The target was a universal stress protein from Betaproteobacteria, possibly a single domain of it: MYERILVATDGSELSEQAVTSAIDLAILMKAELVAVKVVHHYPTGYFEGSLLLNQMEVTRLQEQADAEAQRVVDKVKEKALAKGVESTKAVVMKSELVSEAIIEAARNFRCDLIVMASHGRRGIKRLLMGSETLHVLTHSHTPVLVLR

The starting design was a 125-residue nanobody (VHH): DVQLVESGGGLVQPGGSLRLSCAASGRTISTLVTGWFRQAPGKEREFVVAIGPGGSWIDAVSLEGRFTISRDNAKNTVYLQINSLRPEDTAVYYCASGRNVGTLFNFKPEDFDYWGQGTLVTVSS

The site spanned target strands bearing Arg4, Lys89 and Val91 to Ser95, a helix bearing Ala101, Glu104, Arg107, Asn108 and Phe109, and nearby residues including His41, Gln70 and Arg110. The nanobody met it mainly through its CDR2 and CDR3 loops. Residues are numbered sequentially along each chain, not by an antibody scheme, and all mutations were in the binder. Every structure and binding outcome described here was computed, and none was measured.

Trial 1 combined G55F in CDR2 with F112I in CDR3 and scored far below the starting design. The binder's Gly55 had only grazed target Lys94 and Glu104, and its Phe112 had made no lasting contact with the target. The variant could not be placed reliably. A phenyl ring may have crowded the CDR2 turn, or the change at 112 may have disturbed the binder's own packing.

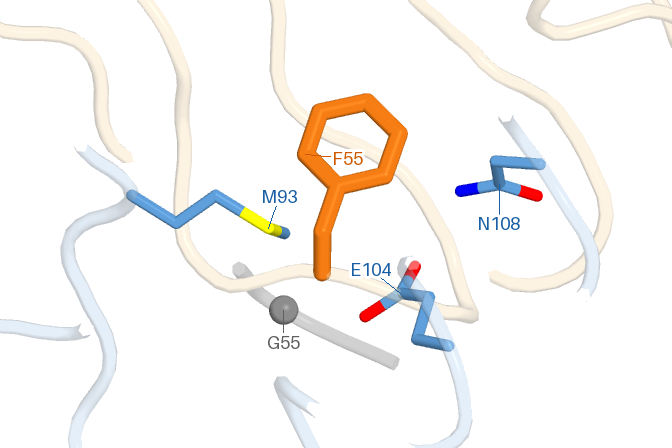
G55F overlaid on the earlier pose near target Met93, Glu104 and Asn108, with the old side chain in gray, the new one in orange and target residues in blue. These views use one predicted model apiece and draw its polar contacts as dashes; only those that persist from model to model count as bonds in the text.

Trial 2 introduced L104F and K108R, both in CDR3, and was predicted to improve binding. The binder's Leu104 had rested against target Phe109, and the phenylalanine kept that contact while also reaching target Asn108, plausibly because a broad ring covers more surface. Neither lysine nor arginine at binder position 108 engaged the target consistently. Both mutations were carried forward in the best design so far.

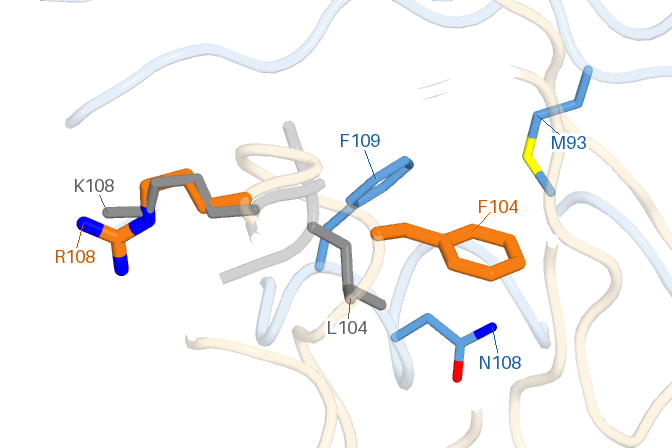
L104F and K108R, with target Met93, Asn108 and Phe109.

In trial 3, D59Q in CDR2 and V101E in CDR3 together scored far below the best design so far. The binder's Asp59 had formed a salt bridge with target Lys94, which neutral glutamine cannot reproduce, and its Val101 had lain at the fringe of target Asn108 and Arg110. No dependable pose emerged. Loss of the charge pair was a plausible cause, although the new glutamate may also have contributed.

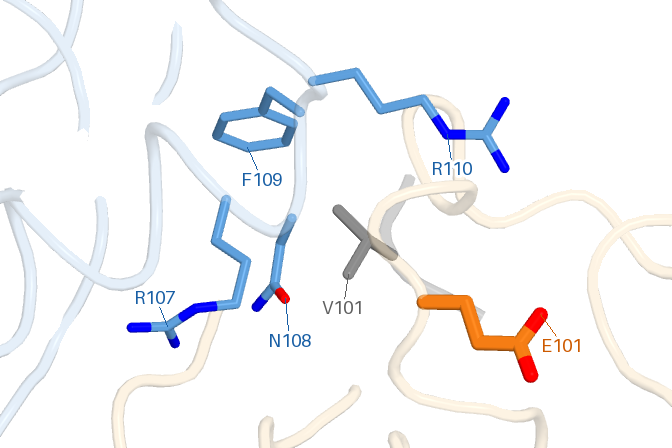
V101E overlaid on the earlier pose, with target Arg107, Asn108, Phe109 and Arg110.

Trial 4 made the single CDR3 mutation N100D, which left predicted binding about the same. The binder's Asn100 had just brushed target Arg110, whereas the aspartate formed a salt bridge with it. Charge pairs exposed to water often yield little net gain, which may explain the result. The mutation was not kept at this stage.

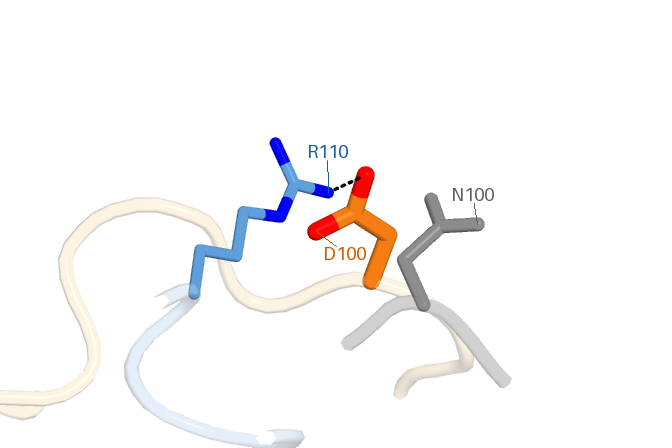
N100D, with target Arg110.

Trial 5 joined G52R and G54H in CDR2 to N100D and was predicted to impair binding severely. The binder's Gly52 had sat marginally against target Glu104, and the backbone of Gly54 had hydrogen-bonded to that glutamate. The variant's position on the target was uncertain. Since N100D alone had been neutral, the likelier cause was the bulk added where the loop ran close to the target helix.

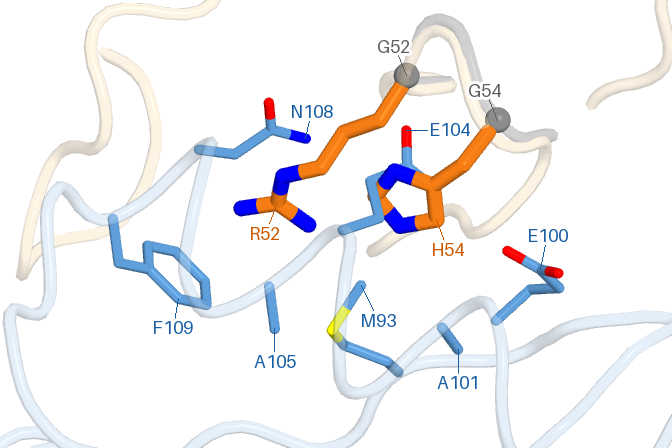
G54H and G52R overlaid on the earlier pose, with target residues including Met93, Glu104 and Asn108.

With P53Y and S56Y in CDR2 and F104H in CDR3, trial 6 scored far below the best design so far. The binder's Ser56 had hydrogen-bonded to target Ser95 and Glu104. Tyrosine there lost those bonds, instead lying against target Met93, Ala101 and Glu104 and bonding to Asn108. The binder's Tyr53 also leaned on Asn108, which the proline had only skimmed, but Gly54 lost its bond to Glu104. The binder's His104 gave up target Asn108 and Phe109 for a faint contact with Lys89. The new contacts apparently could not replace the old network.

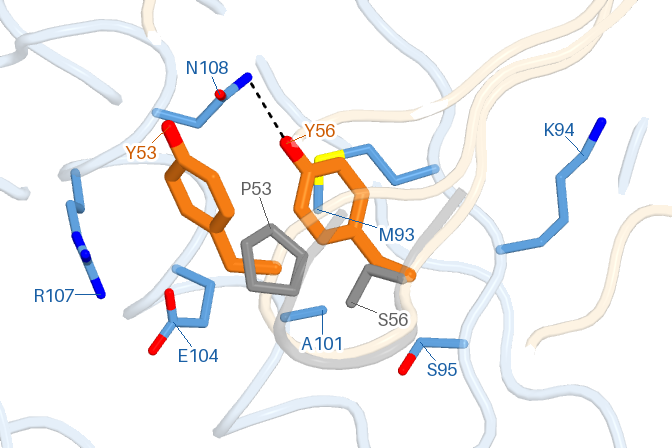
S56Y and P53Y, with target residues including Met93, Ser95, Glu104 and Asn108.

Trial 7 paired G54N with V101N and was predicted to impair binding. The binder's Asn54 kept the backbone hydrogen bond to target Glu104 and added contact with that residue, but nearby Trp57 lost its packing against target Ser95. The binder's Asn101 retained a slight contact with target Arg110 and none with Asn108. A small displacement of CDR2 could explain the decline, though the two mutations were not separated.

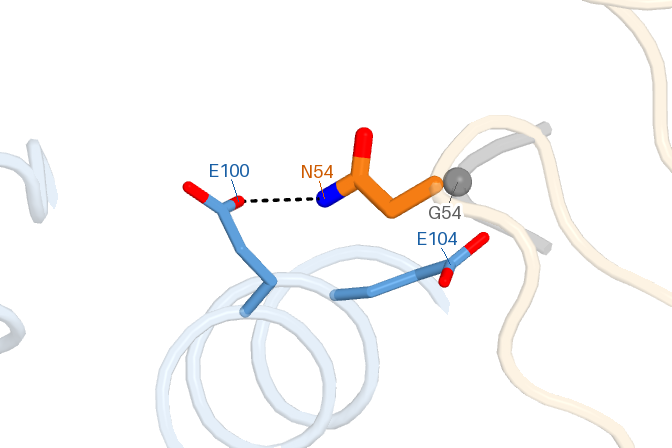
G54N, with target Glu100 and Glu104.

G98A, alone in trial 8, scored about level with the best design so far. Neither glycine nor alanine at this CDR3 position made persistent contact with the target, and the extra methyl group seemed simply to be tolerated. It was not adopted here.

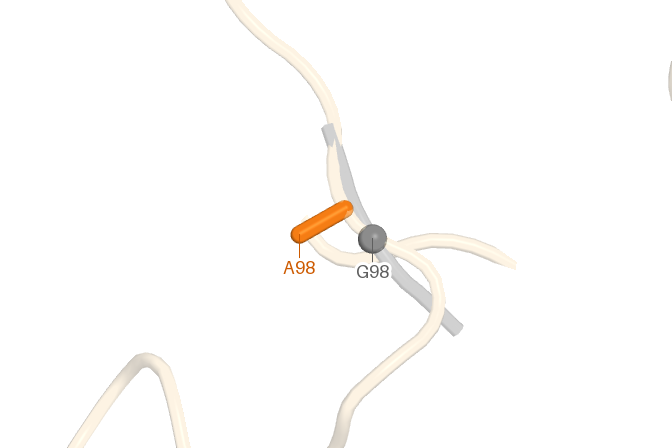
G98A, with no target residue close enough to be drawn.

Trial 9 combined G98A, N100D and F105I, all in CDR3, and scored above the best design so far. The binder's Ala98 remained out of contact, and its Asp100 again paired with target Arg110. Phe105 had contacted target Arg4, Val34, Lys89 and Phe109, and isoleucine kept only the backbone hydrogen bond to Lys89 and the packing against Phe109. The compact, branched side chain may have fitted better despite touching less. The other mutations had each been neutral, which pointed toward F105I, but a joint effect remained possible. All three were carried forward.

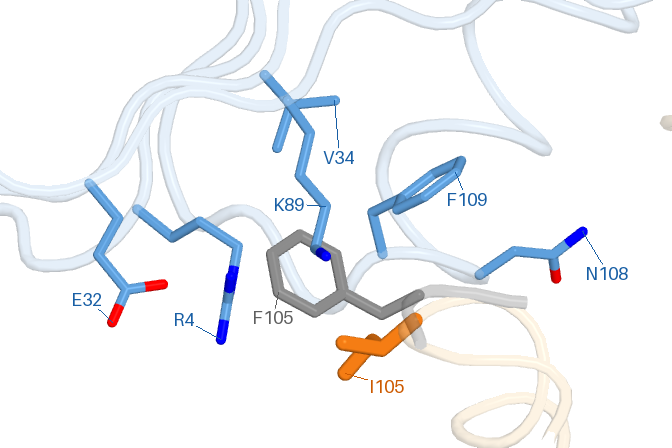
F105I, with target residues including Arg4, Val34, Lys89 and Phe109.

Trial 10, comprising G55H, I58W and F104Q, was predicted to impair binding greatly. The binder's Ile58 had nestled against target Val91, Met93 and Phe109, and its Phe104 by now lay against Met93, Asn108 and Phe109. The variant had no well-defined binding mode. Tryptophan may have overfilled this largely hydrophobic patch, glutamine may have covered it poorly, and histidine added bulk at the lightly contacting Gly55.

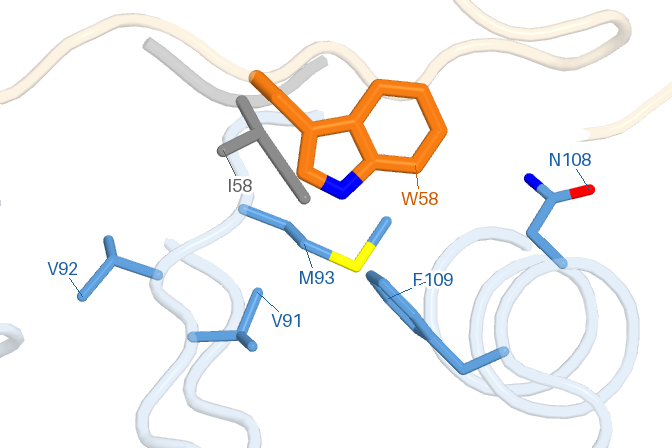
I58W, with target Val91, Val92, Met93, Asn108 and Phe109.

The adjacent mutations G54N and G55Y of trial 11 scored far below the best design so far. No trustworthy pose remained to preserve the backbone bond from binder Gly54 to target Glu104. Glycine takes little room and permits backbone angles that other residues disfavor, so replacing both may have distorted the turn.

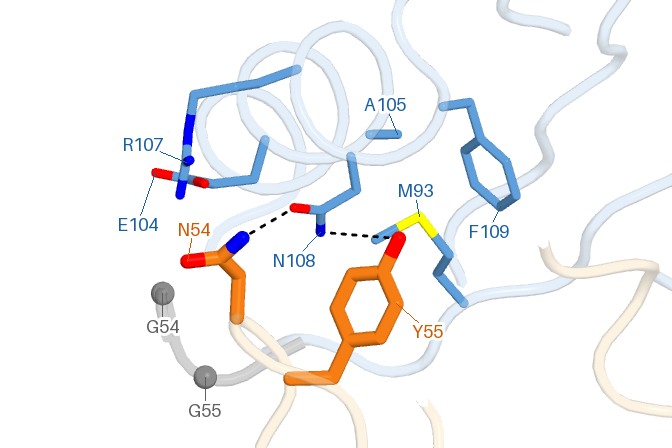
G54N and G55Y, with target residues including Met93, Glu104 and Asn108.

Trial 12 brought together S56D, I105V and N106H and was predicted to impair binding heavily. The binder's Ser56 had touched target Met93 and bonded to Ser95 and Glu104, Ile105 had engaged Lys89 and Phe109, and Asn106 had grazed Lys89. The variant could not be positioned with confidence. An aspartate beside the target's acidic Glu104 may have been repelled, but the two CDR3 changes could have shared responsibility.

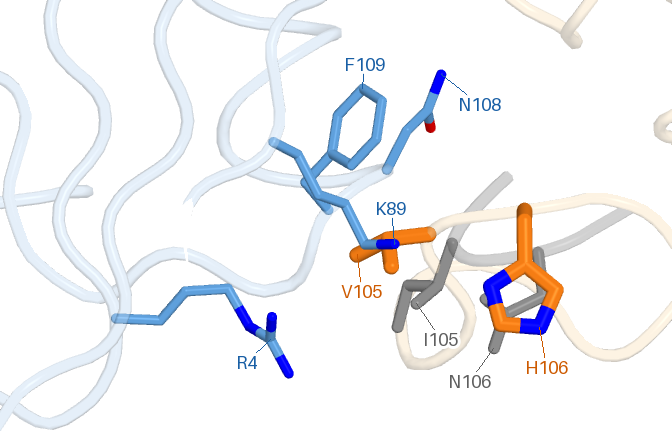
I105V and N106H overlaid on the earlier pose, with target Arg4, Lys89, Asn108 and Phe109.

Trial 13 changed only S56N and scored far below the best design so far. The serine's hydrogen bonds to target Ser95 and Glu104 gave way to an unresolved interface. Asparagine is neutral and can also form hydrogen bonds, so polarity alone did not suffice. Together with the tyrosine and aspartate variants, this suggested that the position needed serine's small size and short reach.

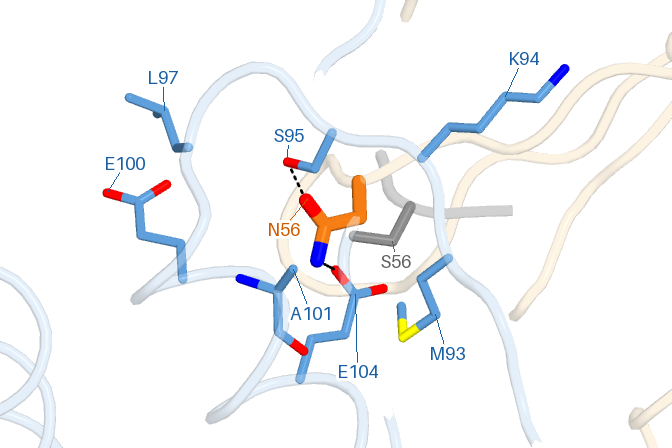
S56N, with target residues including Met93, Ser95, Ala101 and Glu104.

W57T, the sole mutation in trial 14, was predicted to impair binding sharply. The binder's Trp57 in CDR2 had lain against target His41, Lys94 and Ser95, with a hydrogen bond between its backbone and that of Lys94. With threonine, no reliable complex was obtained. Threonine could in principle make the same backbone bond, so the broad indole surface was probably what held this segment in place.

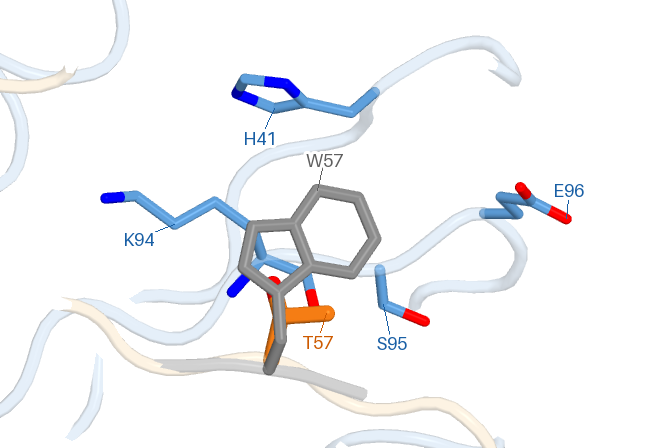
W57T overlaid on the earlier pose, with target His41, Lys94, Ser95 and Glu96.

Trial 15 restored the original leucine through F104L and scored below the best design so far. Where phenylalanine had covered target Met93, Asn108 and Phe109, leucine made only glancing contact with Phe109. The binder's Gly102 gained a backbone hydrogen bond with target Asn108, and its Ile105 reached target Val34, but these did not compensate. This isolated a benefit of the phenylalanine and suggested that it had contributed to the gain in trial 2.

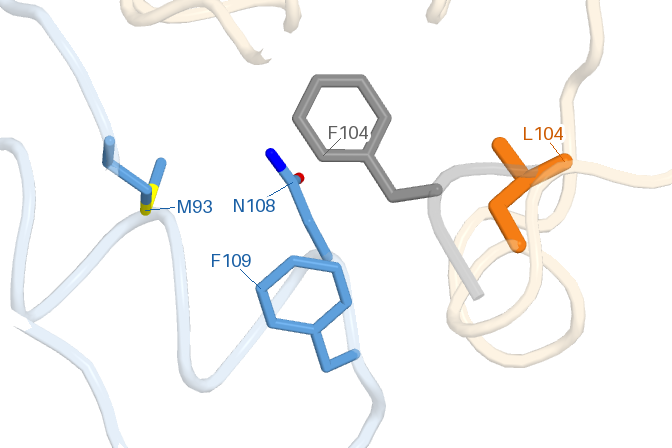
F104L, with target Met93, Asn108 and Phe109.

In trial 16, G55T and I105A scored far below the best design so far. The binder's Thr55 gained a hydrogen bond to target Ser95 and a backbone bond to Glu104. Its Ala105, however, kept only slight contact with target Lys89 and Phe109, losing the isoleucine's backbone bond and packing. Alanine was perhaps too short to anchor CDR3, although threonine may also have strained CDR2 despite its new bonds.

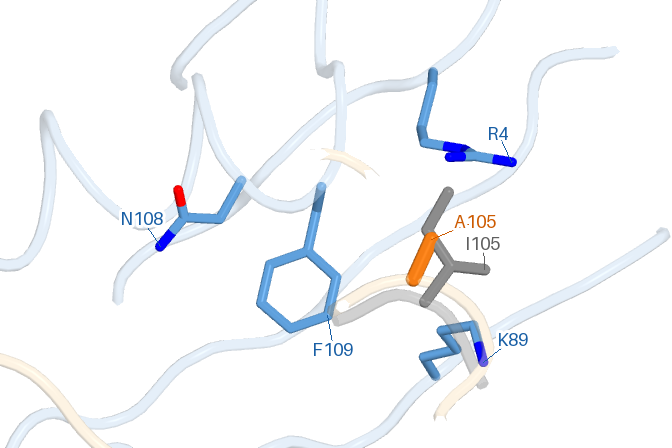
I105A, with target Arg4, Lys89, Asn108 and Phe109.

Trial 17 introduced three charges through G54D, F104K and I105K and was predicted to impair binding severely. Its placement on the target was indeterminate. The aspartate replaced a glycine bonded to the target's acidic Glu104, and the lysines replaced hydrophobic residues that had rested against target Phe109, one also bonded to the basic Lys89. Charge repulsion and lost packing were both plausible causes.

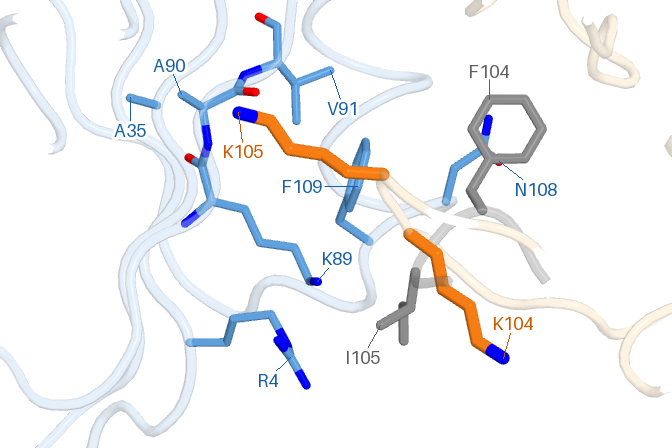
I105K and F104K overlaid on the earlier pose, with target residues including Arg4, Lys89, Val91 and Phe109.

Trial 18 made the single CDR3 mutation T103V and was predicted to improve binding. Neither threonine nor valine had a stable contact with the target, but the binder's Asn106 gained a hydrogen bond to target Lys89. Exchanging a hydroxyl for a methyl group may have shifted the loop favorably, an indirect effect that the contacts did not establish. The mutation was kept.

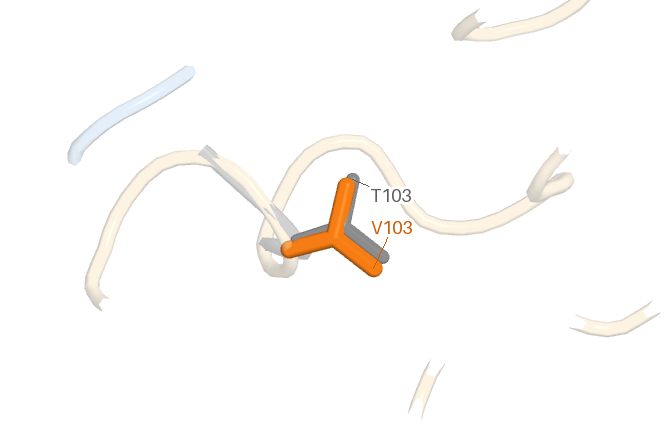
T103V, with no target residue close enough to be drawn.

That variant was the best design overall, scoring far above the start with a confidently modelled interface. It carried G98A, N100D, T103V, L104F, F105I and K108R, all in CDR3: DVQLVESGGGLVQPGGSLRLSCAASGRTISTLVTGWFRQAPGKEREFVVAIGPGGSWIDAVSLEGRFTISRDNAKNTVYLQINSLRPEDTAVYYCASARDVGVFINFRPEDFDYWGQGTLVTVSS

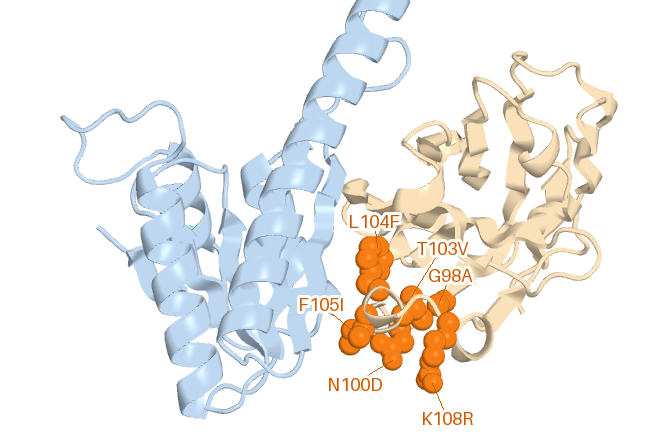
The final complex, with the target in pale blue, the binder in pale orange and side chains that differ from the start as orange spheres.

The predictions favored keeping the binder's CDR2 intact. Single mutations gave the clearest support for a small hydroxyl side chain at Ser56, bonded to target Ser95 and Glu104, and a large aromatic one at Trp57, against target His41, Lys94 and Ser95. Combined mutations suggested, less directly, retaining the glycines at 54 and 55, a medium-sized hydrophobic residue at 58 against target Val91, Met93 and Phe109, and an acid at 59 opposite target Lys94. The binder's framework Val61 contacted target Gln70 but was never varied.

In CDR3, the predictions favored phenylalanine at 104 against target Met93 and Asn108, isoleucine at 105 against target Phe109, and valine at 103, with binder residues 105 and 106 hydrogen-bonding to target Lys89. The binder's Val101 finally lay against target Arg107 and Asn108, and its Asp100 paired with target Arg110, though that pair had given no gain alone. The changes to avoid, mostly judged in combination, were added bulk in the CDR2 turn, acids beside target Glu104, and polar, charged or very small side chains at binder positions 104 and 105. A new hydrogen bond or salt bridge was not in itself enough to improve predicted binding.